Mutating a minibinder against holo-[acyl-carrier-protein] synthase

The target is holo-[acyl-carrier-protein] synthase from Fibrobacterota.

Target sequence: MIKGIGTDVVEIQRIEKMISNYGDLFLKKVFTEQEMAFCNRMAFPAPHFAGRWAAKEAFYKALPVSCQQHSFWKSIEIIPGEDGRKPVVRIIDEKLKEVLKGESVSSVHVSISHERSICTAVVIIE

Starting binder sequence: MEKAKRELENLMKWISDNVPPSEEKEKSFDAIDAIVEKWAPQGDPEKIISELMDLFLYLLRRYGR

Co-folded model of the target and the binder:
Amino acid sequence: MIKGIGTDVVEIQRIEKMISNYGDLFLKKVFTEQEMAFCNRMAFPAPHFAGRWAAKEAFYKALPVSCQQHSFWKSIEIIPGEDGRKPVVRIIDEKLKEVLKGESVSSVHVSISHERSICTAVVIIE
Amino acid sequence: MEKAKRELENLMKWISDNVPPSEEKEKSFDAIDAIVEKWAPQGDPEKIISELMDLFLYLLRRYGR
Repeated sequence: MIKGIGTDVVEIQRIEKMISNYGDLFLKKVFTEQEMAFCNRMAFPAPHFAGRWAAKEAFYKALPVSCQQHSFWKSIEIIPGEDGRKPVVRIIDEKLKEVLKGESVSSVHVSISHERSICTAVVIIE
Repeated sequence: MEKAKRELENLMKWISDNVPPSEEKEKSFDAIDAIVEKWAPQGDPEKIISELMDLFLYLLRRYGR
């Protein structure tokens, strides 16, 4: 049973400006070290950061309302799946894990797509 | 310290423009005052900017577009 669906769209340029203006001050508050390492290996890191930003926003919107207060930017990380194809949401905050279990959440699905100027993400929680 | 002043002014304007009148809006301005009171005597503009960023990211999730 789907417990929630969330979507988000972000202009890549918005993320580029945050990186340009604040660098690691911004990046380290939103992304885990693993996320930064992955994105920074790409030829153009900003679209990959933007996709993860959109995924984190989509995840927040998909959460049961009772769980939202326990979800922060770094409560989850978006990592490559097996063989590096589909992204996977990993829940890392222990309190968030606990409240999701209390809502009988069994899985979290994410899909990220981007075009030259924008990124989109969809999250389904079941 | 000049960068910290600019970022403070930018955040205050953003809150004014994007957060509707509410208890949370008033608390947000109070939080800015508390951040400045905490770190300005220490002469630590990087700490001021860091805490302003924390507040901004929290509010952006709730009121951003």

Every structure and binding effect described here is computed, and none has been measured.

Would a mutant carrying I49L, M53D, L57I and R61K be preferred over the starting design, our first incumbent?

Prediction: No, the incumbent binds better. The mutant has no reliable modelled placement. All the replaced residues touch the target from the binder's third helix, where Met53 nestles among the target's Met18, Tyr22, Phe26 and Lys29. Burying a charged aspartate there is plausibly costly, though no mutation is isolated.

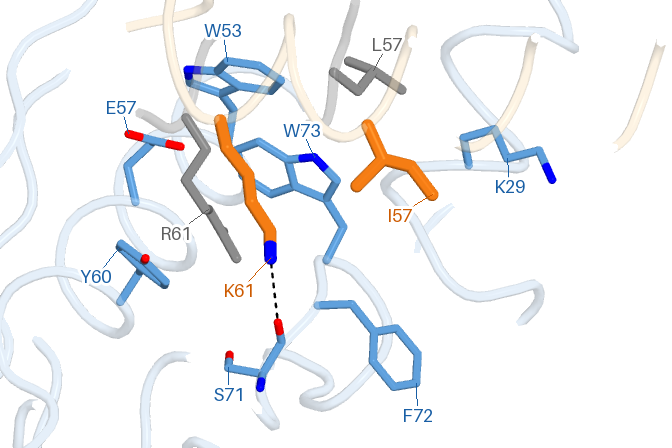
R61K and L57I near the target's Lys29, Trp53, Glu57, Tyr60 and Trp73, with old side chains gray, new ones orange and target residues blue. Only one of the repeated predictions is pictured each time, with dashes for its possible hydrogen bonds; a bond that most other predictions lack is treated as absent in the text.

Up, down or flat: how do S50W, M53L, D54L and R65D together affect binding?

Prediction: Down. In the incumbent, Ser50 hydrogen-bonds to the target's Lys29 and Asp54 forms a salt bridge with it. Hydrophobic replacements suit that charged partner poorly, which may contribute, but the mutant's position is too uncertain to tell.

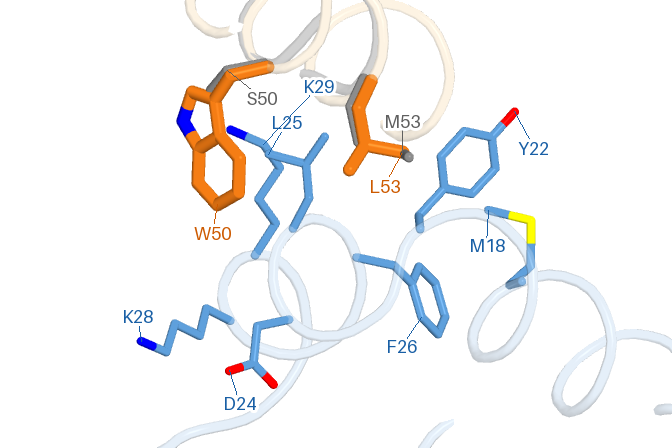
M53L and S50W, overlaid on the earlier pose, near the target's Met18, Tyr22, Phe26 and Lys29.

If we swap in E7H, does the binder hold the target any differently?

Prediction: Not really. Histidine in the first helix still rests against the target's Tyr22 but lacks the glutamate's hydrogen bond, and the binder's Leu60 loses touch with the target's Arg14. Neither contact seems essential.

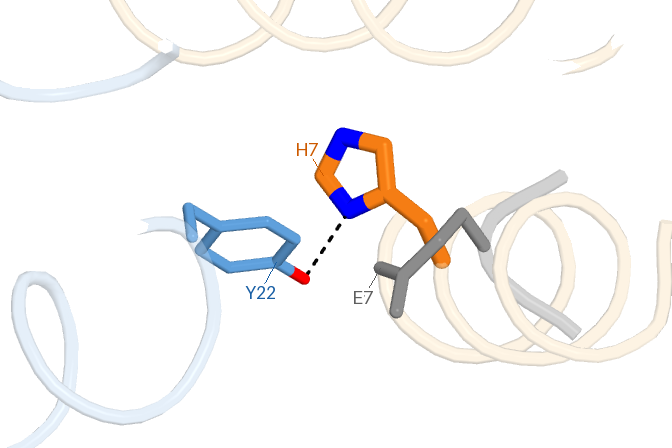
E7H beside the target's Tyr22.

Imagine a binder differing from the incumbent only by L57M. How would its affinity compare?

Prediction: Lower. The binder's Leu57 sits against the target's Phe26, Lys29, Val30 and Trp53, with a backbone hydrogen bond to Trp73. Methionine is also hydrophobic, yet yields no dependable pose, suggesting that this site favors leucine's compact, branched shape.

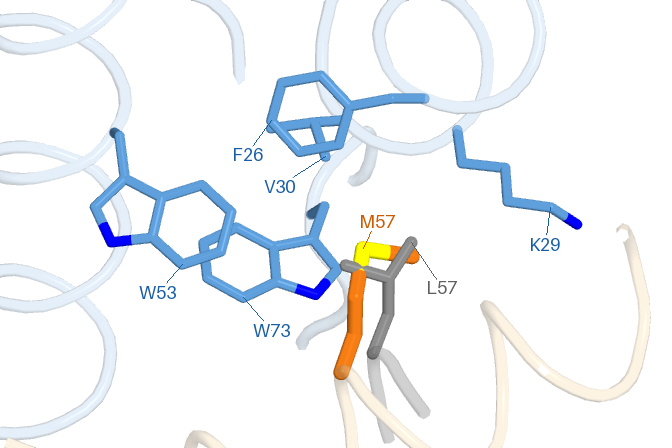
L57M among the target's Phe26, Lys29, Val30, Trp53 and Trp73.

If we make E7Q, L57A, L60M and R61S, do we lose affinity?

Prediction: Yes, affinity falls, and the mutant cannot be placed with confidence. Alanine and serine strip bulk from positions facing the target's Trp53 and Trp73, while Leu60, another partner of Trp53, also changes. Lost packing is a reasonable but unproven explanation.

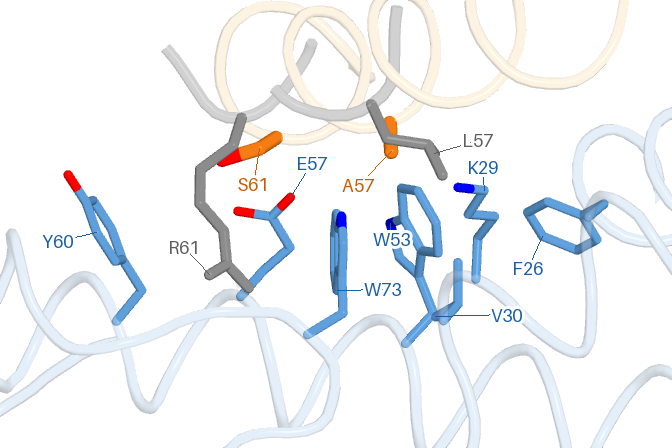
R61S and L57A near the target's Phe26, Trp53, Glu57, Tyr60 and Trp73.

Would the R61Q mutant be preferred over the incumbent for engaging the target?

Prediction: Yes, it binds far better and becomes the incumbent. Glutamine keeps arginine's packing against the target's Tyr60 and Trp73 while giving up a salt bridge to Glu57 and a hydrogen bond to the Ser71 backbone.

The third helix's other contacts shift too. Binder residues Met53, Leu57 and Arg62 gain the target's Leu25, Trp73 and Tyr60 respectively, while contacts with its Met18 and between Leu57 and its Phe26 lapse. Perhaps a shorter, neutral side chain lets the helix settle more comfortably.

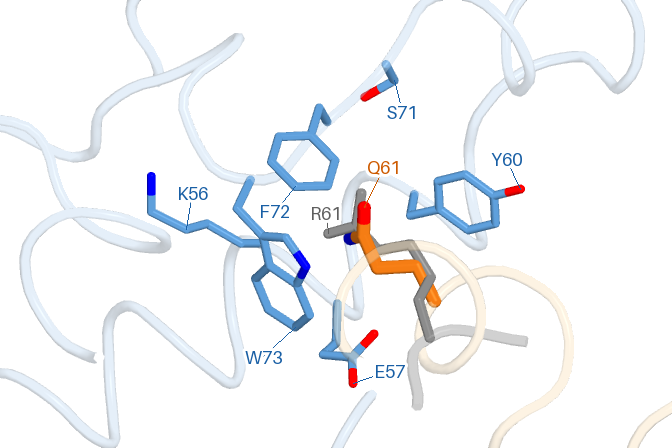
R61Q near the target's Glu57, Tyr60, Ser71 and Trp73.

Up, down or flat: what do N10D, E26D and I32L do to binding?

Prediction: Flat. These positions in the binder's first and second helices make no lasting target contact before or after, and the mutations are not kept.

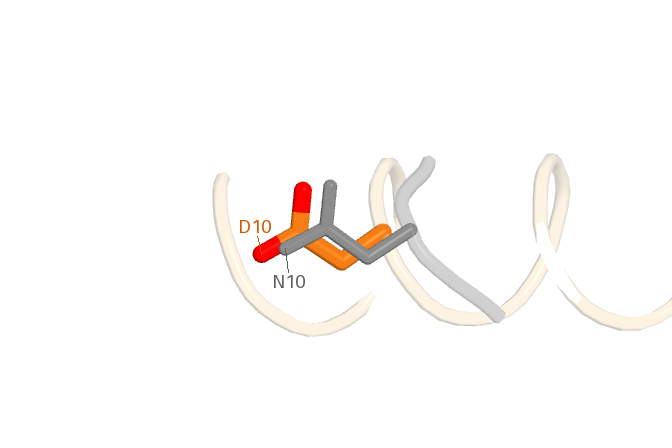
N10D, with no target residue close enough to draw.

If we swap in K5E, S16E, E26D and Q61R, does the binder's grip change?

Prediction: Yes, it loosens. Arginine regains its bonds to the target's Glu57 and Ser71, but the binder's Arg62 loses the target's Tyr60 and Gln68, and Met53 loses Leu25. The other mutations lie off the interface, so the reversal at position 61 is the likeliest cause.

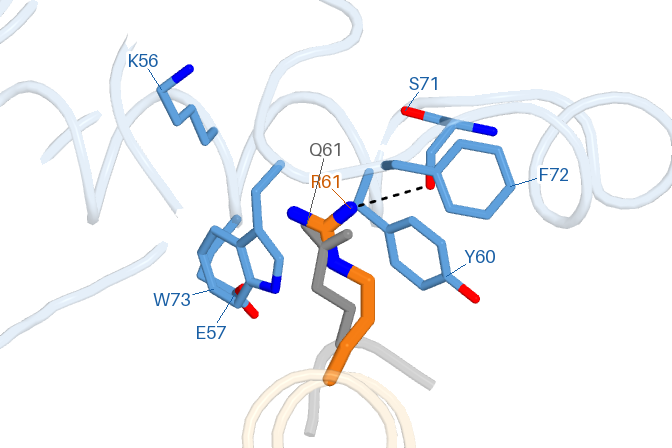
Q61R near the target's Glu57, Tyr60, Ser71 and Trp73.

Imagine the incumbent with E7D, M53P and R65Y. How would its affinity compare?

Prediction: Far lower, with no trustworthy pose. Proline tends to disrupt a helix, and here it replaces a methionine lying against the target's Tyr22, Leu25, Phe26 and Lys29. That makes it the chief suspect, although the binder's Glu7, a partner of Tyr22, and its terminal Arg65 change too.

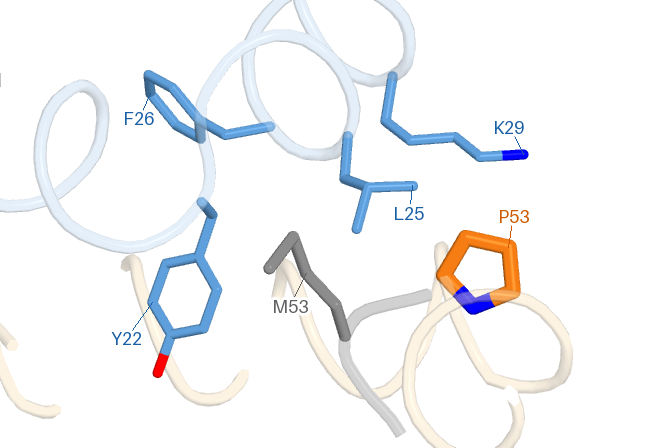
M53P near the target's Tyr22, Leu25, Phe26 and Lys29.

If we make N10D alone, do we lose affinity?

Prediction: No, affinity is about the same. Neither asparagine nor aspartate at this first-helix position steadily touches the target, and the incumbent stays.

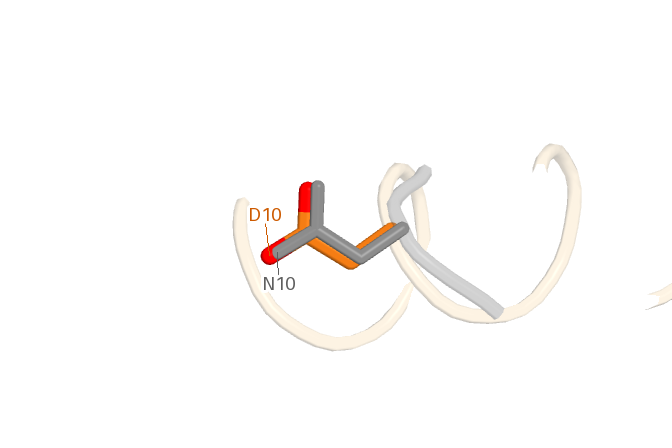
N10D, with no target residue within drawing range.

Would a mutant with R6E, K25P, E26D and I32L be preferred over the incumbent?

Prediction: Yes, it binds far better, and all these mutations carry forward. The binder's second helix now engages: Asp26 forms a salt bridge with the target's Arg14, Leu32 meets Tyr22, and the unchanged Phe29 lies against Arg14, Met18 and Trp53. The binder's Glu7 loses its hydrogen bond to Tyr22, and Met53 leaves Leu25.

E26D and I32L achieved nothing earlier alongside N10D. R6E or K25P may therefore help position the helix, though neither steadily touches the target and neither is tested alone.

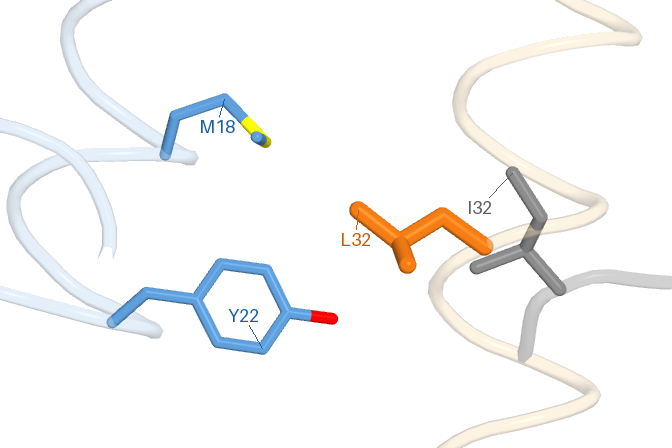
I32L near the target's Met18 and Tyr22, with the old binder overlaid on the new pose.

Up, down or flat: how do S50Y, M53F and R65A affect binding?

Prediction: Sharply down, leaving no convincing placement. Aromatic rings replace the small serine bonded to the target's Lys29 and the flexible methionine fitted against its Met18, Tyr22 and Phe26. Crowding could outweigh any relief from removing the binder's Arg65, which lies near the target's like-charged Lys61.

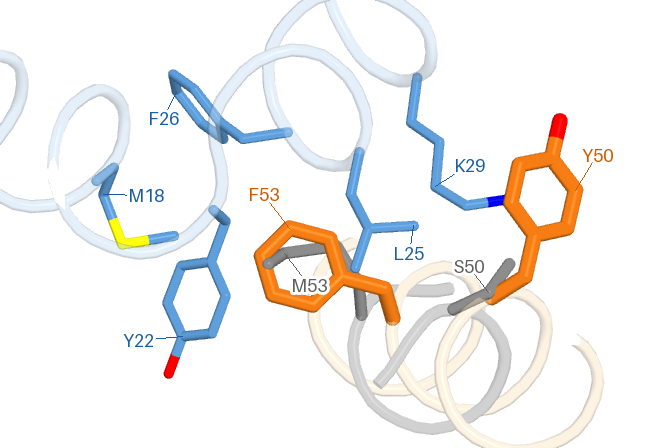
M53F and S50Y near the target's Met18, Tyr22, Phe26 and Lys29.

If we swap in E9Y, does the binder hold on any differently?

Prediction: Not really. Like the glutamate it replaces in the first helix, the tyrosine finds no steady partner on the target, so it is not adopted.

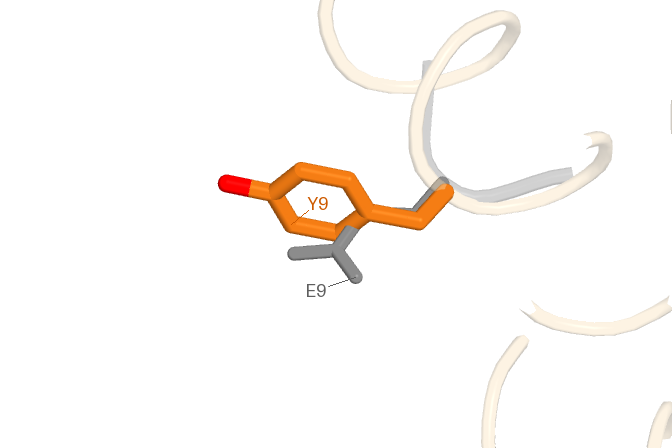
E9Y, with no target residue near enough to show.

Imagine a mutant that differs only by E6R, L32I and Q61R. How would its affinity compare?

Prediction: Far lower, and its pose is uncertain. Each mutation undoes part of an earlier gain, altering the binder's Leu32 against the target's Tyr22 and its Gln61 against Tyr60 and Trp73. The result fits the preference for glutamine, but the loss cannot be apportioned.

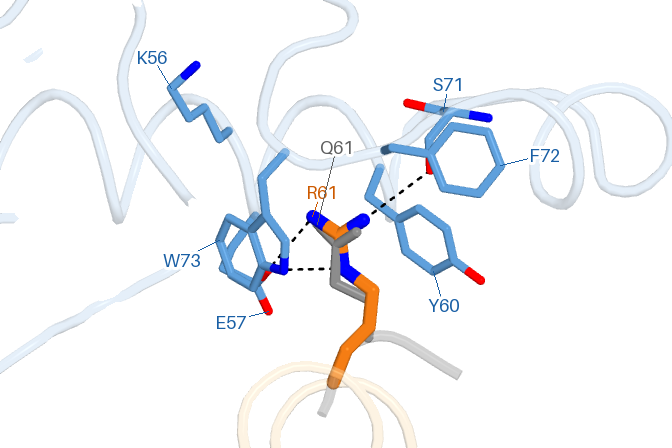
Q61R beside the target's Glu57, Tyr60, Ser71 and Trp73.

If we make M1N, K5E and E24A, do we lose affinity?

Prediction: No, we gain it, and this mutant becomes the incumbent. The mutations lie at the binder's N-terminus and in its first and second helices. None has a steady target contact before or after, so contacts do not explain the gain.

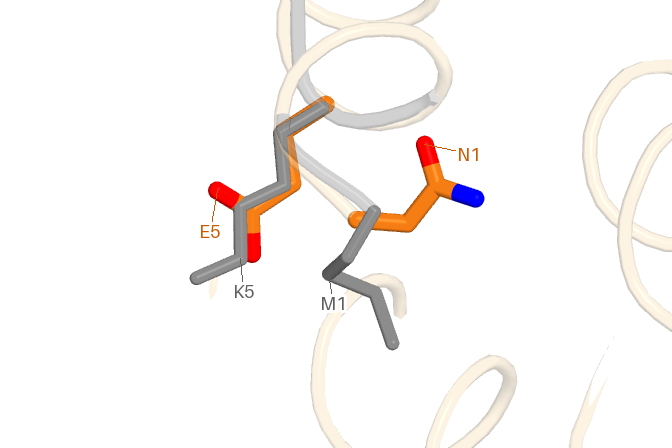
M1N and K5E, with no target residue close enough to draw.

Would the D33L mutant be preferred over the incumbent?

Prediction: No, the incumbent binds far better. The binder's Asp33 forms a salt bridge with the target's Lys17 and a hydrogen bond with Tyr22, whereas leucine only grazes Tyr22. The binder's Asp26 also loses the target's Arg14, and Phe29 loses Arg14 and Trp53, suggesting that Asp33 anchors the second helix.

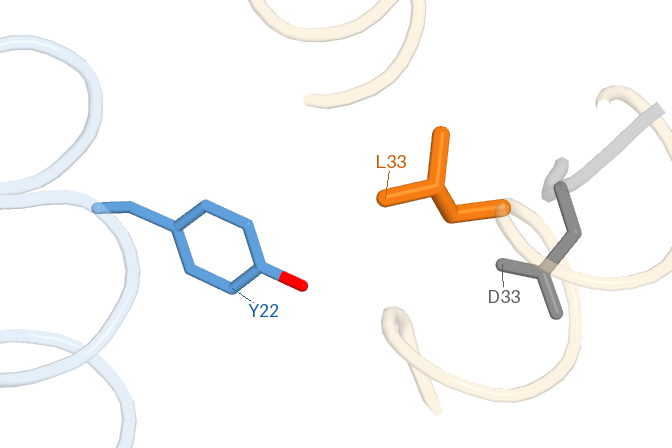
D33L beside the target's Tyr22, with the old binder overlaid on the new pose.

Up, down or flat: how does R62L affect binding?

Prediction: Flat, so arginine stays. Near the end of the third helix, it lies against the target's Tyr60 and hydrogen-bonds to the Gln68 backbone. Leucine merely brushes Tyr60, so these contacts appear dispensable.

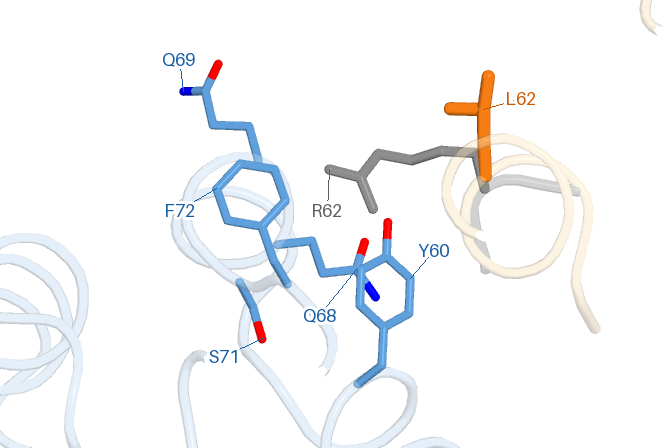
R62L near the target's Tyr60, Gln68 and Gln69.

If we swap in F29T, L32I, D33S and L57A, does the binder's hold change?

Prediction: Yes, it weakens greatly, and no firm pose emerges. The mutations alter the second helix's partners for the target's Arg14, Lys17, Met18 and Tyr22, and shrink both Phe29 and Leu57, which meet the target's Trp53. Damage to both helices is plausible, with no single culprit established.

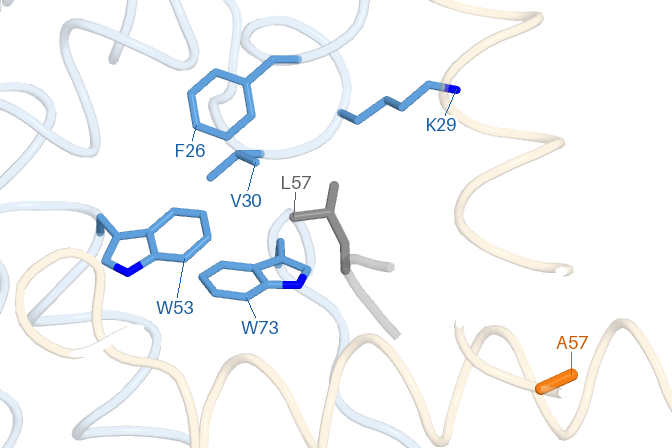
L57A, overlaid on the earlier pose, near the target's Lys29, Val30, Trp53 and Trp73.

Imagine changing the incumbent only by L57N. How would its affinity compare?

Prediction: Far lower. Asparagine keeps the backbone hydrogen bond and packing with the target's Trp73 but loses leucine's contacts with Lys29, Val30 and Trp53. Taken with L57M, this suggests that the site needs both a nonpolar side chain and the right shape.

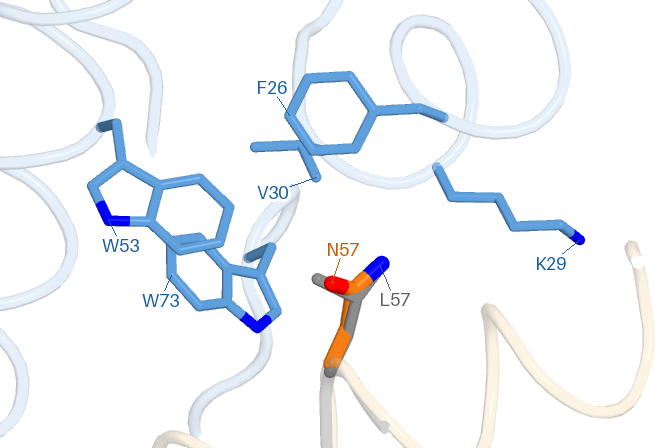
L57N among the target's Phe26, Lys29, Val30, Trp53 and Trp73.

The best design overall carries M1N, K5E, R6E, E24A, K25P, E26D, I32L and R61Q. It has a confidently modelled interface and is predicted to bind far better than the start.

Final binder sequence: NEKAEEELENLMKWISDNVPPSEAPDKSFDALDAIVEKWAPQGDPEKIISELMDLFLYLLQRYGR

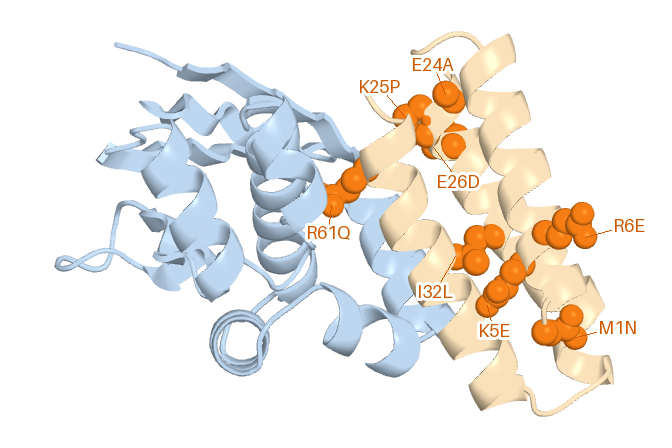
The final complex, with the target pale blue, the binder pale orange and side chains that differ from the start as orange spheres.

The predictions favor a binder that engages this target with both its second and third helices. On the third, they favor leucine at 57 against the target's Val30 and Trp53, and neutral glutamine at 61 against Tyr60 and Trp73. They also support keeping Met53 among the target's Met18, Tyr22 and Phe26, and polar Ser50 and acidic Asp54 beside its Lys29, though these were only changed in groups.

On the second helix, the favored design offers aspartates at 26 and 33 to the target's Arg14 and Lys17, with hydrophobic Phe29 and Leu32 covering its Met18, Tyr22 and Trp53. Of these, only Asp33 is tested alone. Binder positions 9, 10 and 62 tolerate the replacements tried.

The predictions disfavor methionine or asparagine at 57, leucine at 33, and arginine at 61 despite its salt bridge. With less certainty, they also argue against charge, proline or an aromatic ring at 53 and bulky side chains at 50.